# Design review: a nanobody against a farnesyl pyrophosphate synthase-like protein

The starting design was a 117-residue nanobody (VHH) that set all three CDR loops against a mostly helical surface of a farnesyl pyrophosphate synthase-like protein from Aculeata.

Target sequence, possibly a single domain: MFRQVKIIALEIGYLAQVQDDYLDCFGDTEIFGKDGTDIQNGKCAWLIVVALQHATPEQRKILEECYGVADPEKVKRIQEIFNDLDLPKIYSIYEEEKYNMINARIQQISCGLPHSIFFNLLGKIYRRVS

Starting design: QVQLQESGGGLVQAGGSLRLSCAASGSLFFLTPIGWYRQAPGKQRELVAVIFRERTKYADSVKGRFTISRDNAKNTVYLQMDSLRPEDTAVYYCNAKRGVTSSVEYWGQGTQVTVSS

The predicted pose of the binder on its target:
Amino acid sequence: MFRQVKIIALEIGYLAQVQDDYLDCFGDTEIFGKDGTDIQNGKCAWLIVVALQHATPEQRKILEECYGVADPEKVKRIQEIFNDLDLPKIYSIYEEEKYNMINARIQQISCGLPHSIFFNLLGKIYRRVS
Amino acid sequence: QVQLQESGGGLVQAGGSLRLSCAASGSLFFLTPIGWYRQAPGKQRELVAVIFRERTKYADSVKGRFTISRDNAKNTVYLQMDSLRPEDTAVYYCNAKRGVTSSVEYWGQGTQVTVSS
Repeated sequence: MFRQVKIIALEIGYLAQVQDDYLDCFGDTEIFGKDGTDIQNGKCAWLIVVALQHATPEQRKILEECYGVADPEKVKRIQEIFNDLDLPKIYSIYEEEKYNMINARIQQISCGLPHSIFFNLLGKIYRRVS
Repeated sequence: QVQLQESGGGLVQAGGSLRLSCAASGSLFFLTPIGWYRQAPGKQRELVAVIFRERTKYADSVKGRFTISRDNAKNTVYLQMDSLRPEDTAVYYCNAKRGVTSSVEYWGQGTQVTVSS
């Protein structure tokens, strides 16, 4: 029970972090408050990890040269590669799959607890998910 | 499926306050942007406020008067409405998206807010 709740909480936290990584580059700043600095700061974010997995040798060379550099033209080159690799679509598929998997696990475990107690425990564990 | 239930509407004098609640059923409340919309008679439904974790956005017409907040343990989002004006009169709806990229949305049934002069 507690180990399974911890696993669910970690998966929710991981997906939330991936959402933040996506929104930093592709989010509507008026709605989601995108910072827009992960590329410049060289953050080891979901987007760059996935980009490196799908990049051609030429794209990989550009990613390695331009990522983590506070130069607007280099940041633009990274963003162009992210779009060329269709990362928004890859992310959308990932989000849907993770949402469904986490929800299914919650349904399996919550059968043994009243829903209010279960959600209170989850809320306390991941109160700071952002 | 996500179900949303609004409460807290009513009749109030101009300058008064109300607090709306949106109780959400569903297991991934933490990953979902949740917002309040309103619709006055003969007008289109408009965004009032949205919350996604600690991030909030407000319509210009309500900034400084309304506050959106959430209680993740209770799966509930609140809209504190202060300094109410007659033009705030509308049916208020809670809205949730499935995720940040999904076009799937859920709506509550609405709660009436009436502000008398």

All structures and binding effects described here were computed, and none was measured. Numbering is sequential along each chain and follows no antibody scheme.

In CDR1, L28 lay against target I12, Y99 and I102, while L31 sat among target I12, L15, A16 and Q19. In CDR2, R53 and R55 formed salt bridges with target D20, and V50, F52 and K57 covered the target loop around I31 and F32. In CDR3, R98 paired with target E96, and V100 and T101 hydrogen-bonded to target E95.

Each mutant was made from and compared with the template, meaning the best design at that point.

## CDR1 and the flanking polar contacts

The first mutant combined F to S at position 30 with L to T at position 31, and ranked far lower than the starting design. F30 had rested on target G123, and L31 had filled the patch around target I12, L15 and A16. Small polar side chains probably covered this surface poorly, but the mutant could not be placed reliably, so its contacts remained unknown.

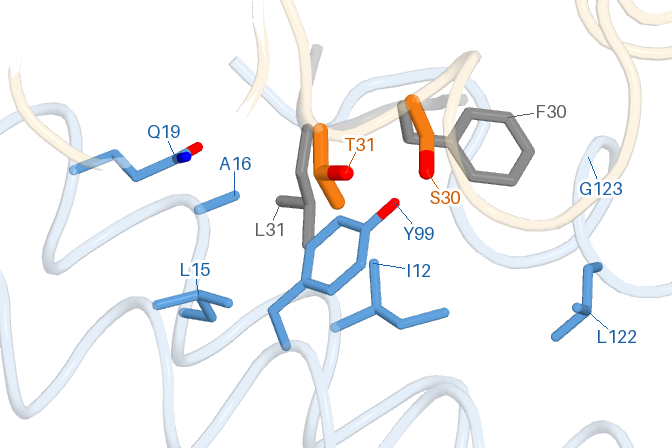
F to S at position 30 and L to T at position 31, laid onto the earlier pose, with old side chains gray, new ones orange and target residues, including I12, L15, A16, Q19 and G123, blue. Throughout, dashed lines are the polar contacts of just the one model drawn; the discussion ignores those that don't recur across predictions.

R to Y at position 55 with T to F at position 101 was predicted to be deleterious. Y55 still touched target F32 but lacked arginine's hydrogen bond to that backbone and its salt bridge to target D20. F101 kept threonine's contacts with target Y22, Y91 and S92 but lost the hydrogen bonds to E95. Both rings gave up polar interactions, and either loss could have accounted for the drop.

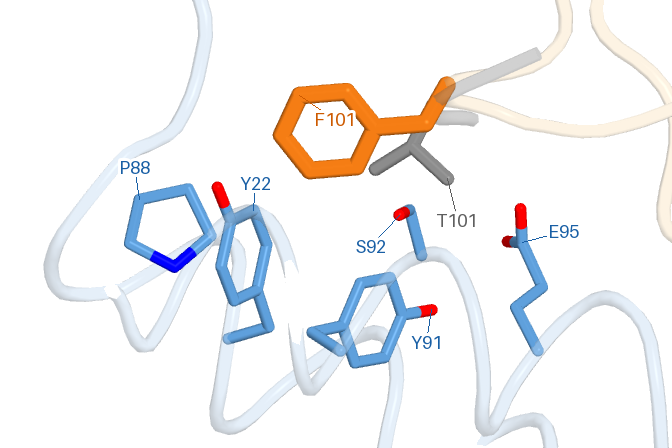
T to F at position 101, with target Y22, Y91, S92 and E95.

A mutant carrying G to P at position 26 and L to S at position 31 ranked lower. Proline settled against target I106 and F119, where glycine had only grazed F119. S31 kept the backbone hydrogen bond to target Q19 but none of leucine's nonpolar contacts. Losing leucine was the likelier cause, as with threonine at this position, although neither edit was tested alone.

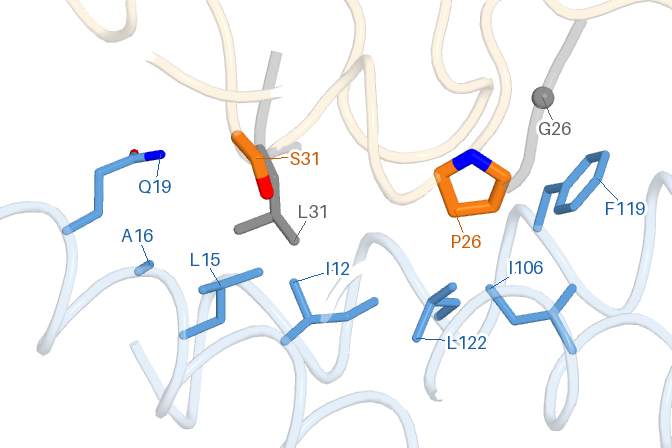
G to P at position 26 and L to S at position 31, with target I12, L15, A16, Q19, I106 and F119.

F to I at position 30 was predicted to be neutral. The side chain traded contact with target G123 for contact with Y126, suggesting that an aromatic ring was not required here.

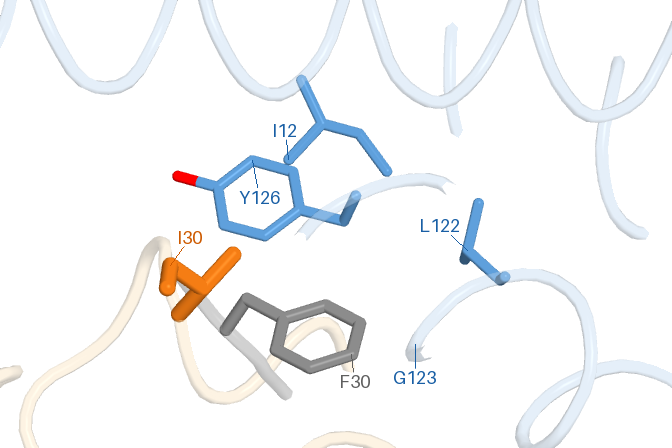
F to I at position 30, with target I12, L122, G123 and Y126.

S to Q at position 27 left the ranking about the same. Serine had hydrogen-bonded to target N103 and touched I106, whereas the longer glutamine bonded to target Y99. The exchange appeared to be even, and the starting design remained the template.

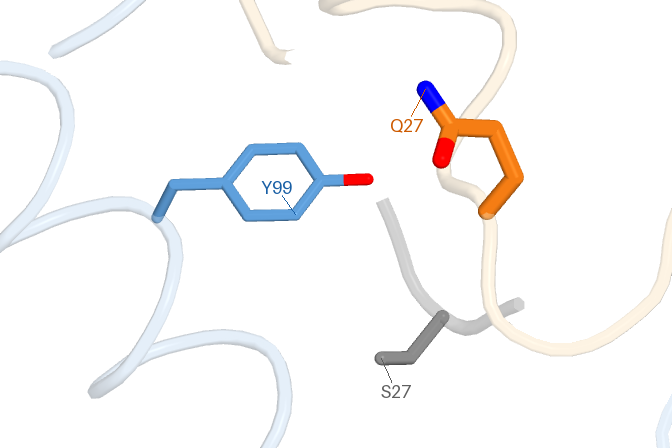
S to Q at position 27 beside target Y99, with the old binder laid onto the new pose.

## The target helix around E95 and Y99

G to T at position 99 was predicted to be beneficial. Glycine had made only marginal contact with target E95. Threonine hydrogen-bonded to E95 and lay against both it and target Y99, although binder V100 lost contact with target Y91. A short side chain bearing a hydroxyl and a methyl plausibly suited this space between a carboxylate and an aromatic ring. The mutant became the template.

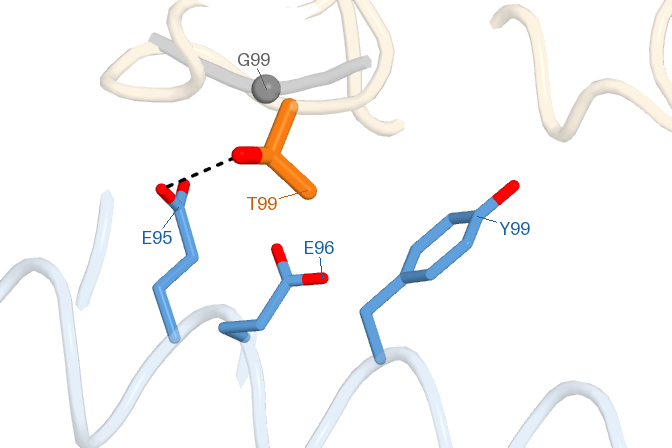
G to T at position 99, with target E95, E96 and Y99.

With L to I at position 28, the design ranked about level with the new template. Leucine had contacted target Y99 and I106 there. Isoleucine added target I12 and I102 and a backbone hydrogen bond to Y99, while binder L31 lost its packing against target Q19. The broader contact brought no predicted gain.

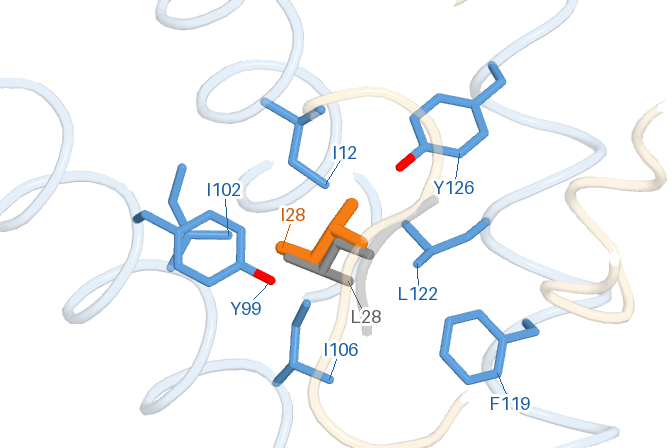
L to I at position 28, with target I12, Y99, I102 and I106.

L to G at position 28 was also predicted to be neutral. Leucine's contacts dwindled to a light touch on target Y99. Elsewhere, binder F30 moved from target A16 to L122, and binder A73 reached target N120. Such adjustments may have compensated, or L28 may have contributed less than its position suggested.

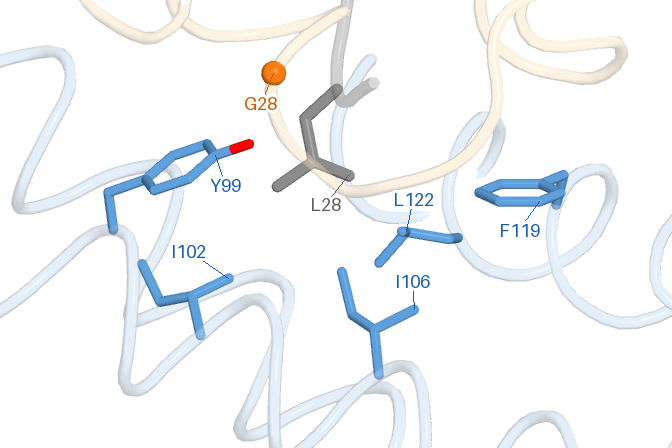
L to G at position 28, with target Y99, I102, I106 and L122.

R to A at position 98 made no clear difference to the ranking. Alanine gave up a salt bridge to target E96 and a hydrogen bond to N100, and scarcely reached target Y99. The contacts did not explain this tolerance. The template still carried T99 as its only change.

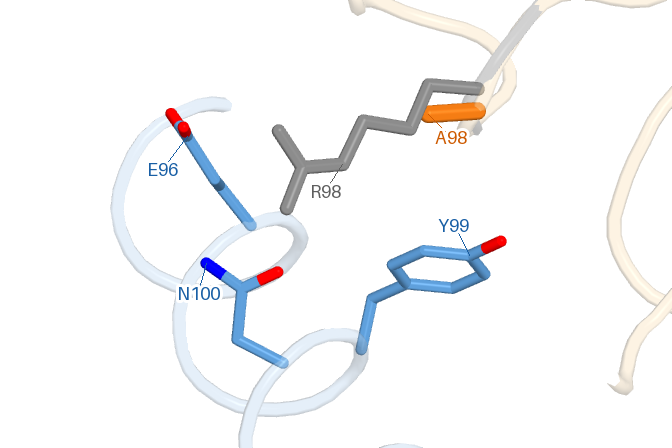
R to A at position 98, with target E96, Y99 and N100.

## CDR2 near target D20, and the CDR1 edge

Together, R to L at position 53 and R to D at position 55 were predicted to be strongly deleterious. L53 stayed against target A16 but lost the hydrogen bonds to its backbone and to Q19, along with the salt bridge to D20. R55 had only skimmed target D20 and F32 in this template, and aspartate there brought a negative charge close to D20. Lost attraction and added repulsion probably both counted, though their shares could not be separated.

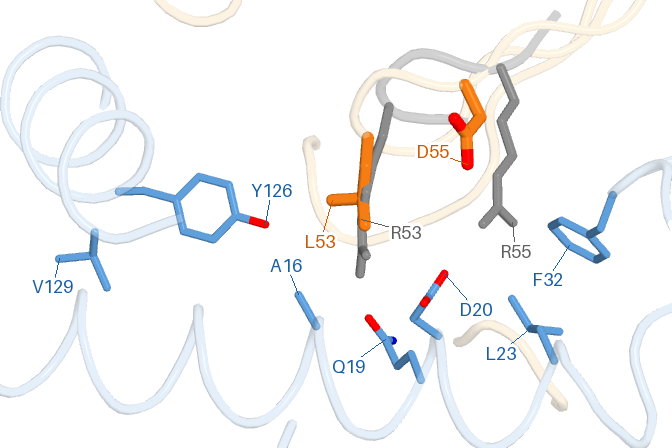
R to L at position 53 and R to D at position 55, with target A16, Q19, D20 and F32.

The pairing of S to W at position 27 and L to I at position 28 ranked about the same as the template. Tryptophan lay against target Y99 and N103, where serine had made little contact. I28 kept target I106 and exchanged Y99 for I12 and L122. Binder F30 and L31 each lost some contact, possibly offsetting the additions.

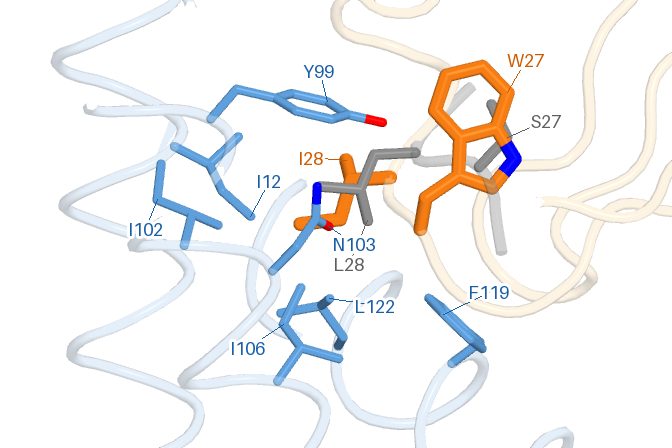
S to W at position 27 and L to I at position 28, with target I12, Y99, N103, I106 and L122.

For F to N at position 30, the prediction was neutral. Asparagine kept phenylalanine's contact with target Y126 and lost the one with A16. Tolerance of a smaller polar residue here strengthened the inference that position 31 lay behind much of the first mutant's drop.

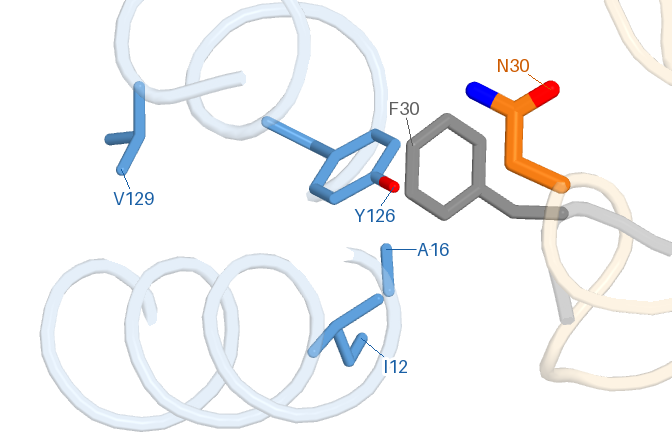
F to N at position 30, with target I12, A16, Y126 and V129.

F to L at position 52 with V to P at position 100 ranked higher. L52 kept contact with target F32 but withdrew from L23. Binder R55 now lay against target L23 and engaged D20 through a salt bridge and a hydrogen bond to its backbone. P100 retained valine's contacts with target Q19 and L23 but lost the backbone hydrogen bond to E95.

The smaller leucine may have made room for R55, and proline may have stiffened CDR3 in a suitable shape. Neither edit was isolated, and both joined T99 in the template.

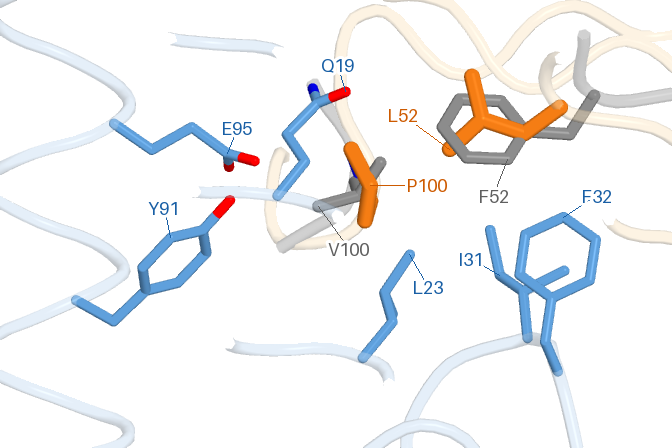
F to L at position 52 and V to P at position 100, with target Q19, L23, F32 and E95.

On that template, L to Y at position 28 plus R to F at position 55 was predicted to be deleterious. The pose shifted, with Y28 touching target I106, F119 and L122 and making backbone hydrogen bonds to Y99 and N103. F55 lay on target I31 and F32 without arginine's bonds to D20. Given the earlier tolerance at position 28, losing R55 seemed the likelier cause, although the bulky tyrosine could have contributed.

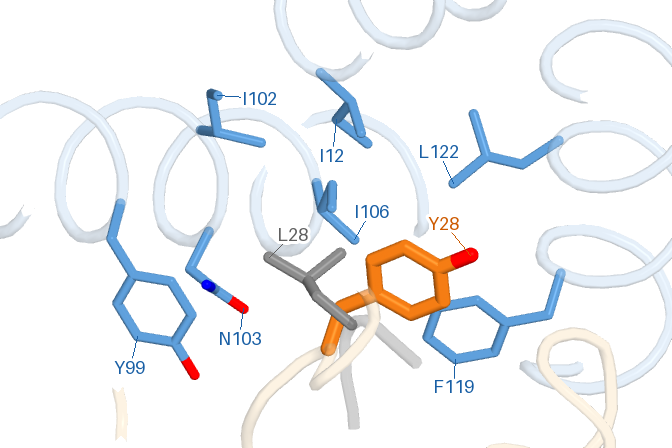
L to Y at position 28, with target Y99, N103, I106, F119 and L122.

## CDR3 against target S92 and E95

T to S at position 101 was predicted to be neutral and was not carried forward. Serine lost contact with target Y22 but kept Y91, S92 and both the side-chain and backbone hydrogen bonds to E95. Threonine's methyl group therefore appeared dispensable.

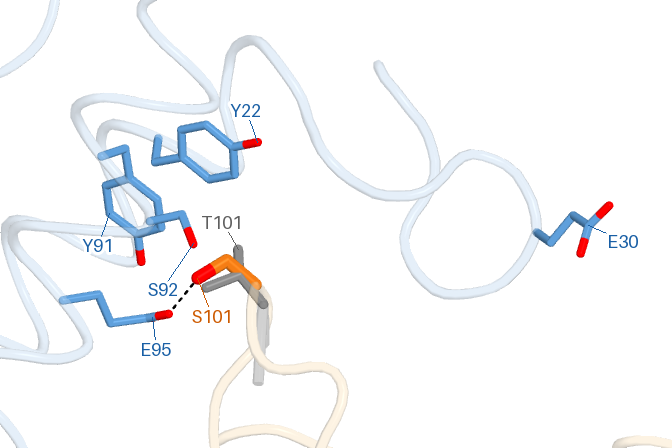
T to S at position 101, with target Y22, Y91, S92 and E95.

Combining F to G at position 30 with T to P at position 101 lowered the ranking. The binder shifted, and G30 lost phenylalanine's contacts with target I12, A16 and Y126. Proline, which has neither a hydroxyl nor a backbone NH, touched target P88 and S92 and made no bond to E95. That loss echoed the F101 mutant and may have mattered again, but a cost from glycine could not be excluded.

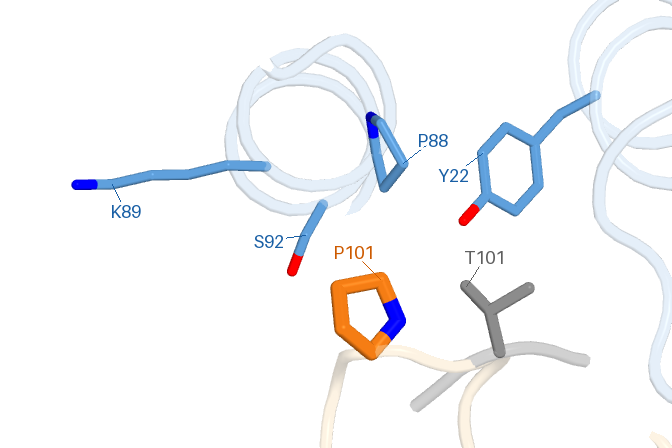
T to P at position 101, with target Y22, P88, K89 and S92 and the old binder laid onto the new pose.

The mutant with L to W at position 52 and T to R at position 99 ranked far lower. Tryptophan added target L23 and I31 to the contact with F32, and arginine replaced threonine's hydrogen bond with salt bridges to target E95 and E96. These local gains did not explain the result. However, binder L28 lost target I106, and binder F30 and L31 both lost target A16, so the added bulk may have disturbed the seating of CDR1.

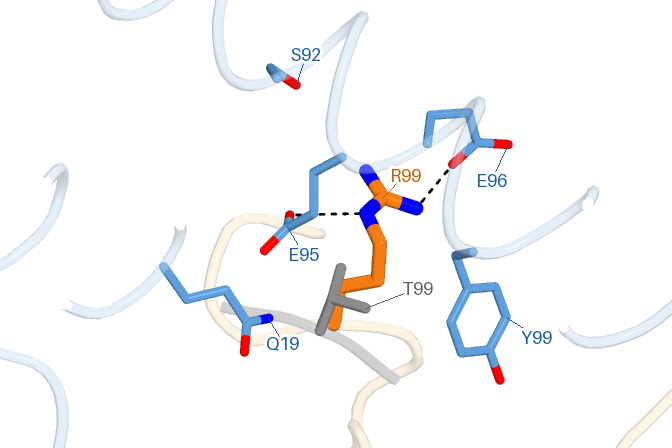
T to R at position 99, with target E95, E96 and Y99.

## The whole interface

The best design carried F to L at position 52, G to T at position 99 and V to P at position 100. It ranked far higher than the starting design, and its interface was predicted with moderate confidence.

Final design: QVQLQESGGGLVQAGGSLRLSCAASGSLFFLTPIGWYRQAPGKQRELVAVILRERTKYADSVKGRFTISRDNAKNTVYLQMDSLRPEDTAVYYCNAKRTPTSSVEYWGQGTQVTVSS

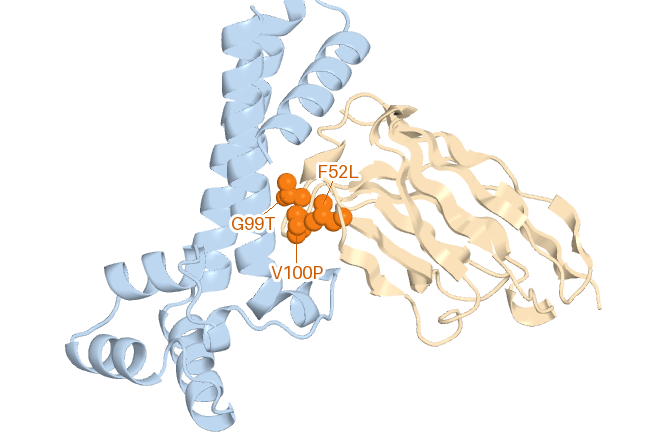
The whole final complex, with the target pale blue, the binder pale orange and side chains that differ from the start as orange spheres.

The predictions favored a hydrophobic side chain such as leucine at binder position 31, facing target I12, L15 and A16, and arginines at positions 53 and 55, facing target D20. Near target E95 they favored small hydroxyl-bearing residues: threonine at binder position 99 and threonine or serine at 101. Leucine at 52 and proline at 100 were favored as a pair. Only the gain from T99 was isolated, and the case for positions 31, 53 and 55 rested on combined edits.

Binder positions 27, 28, 30 and 98 accepted substitutions without predicted gain, even where contacts were added. The predictions disfavored designs that put a small polar residue at 31, replaced the CDR2 arginines with nonpolar, aromatic or acidic residues, removed hydrogen bonding at 101, or placed bulky side chains at 52 and 99 together.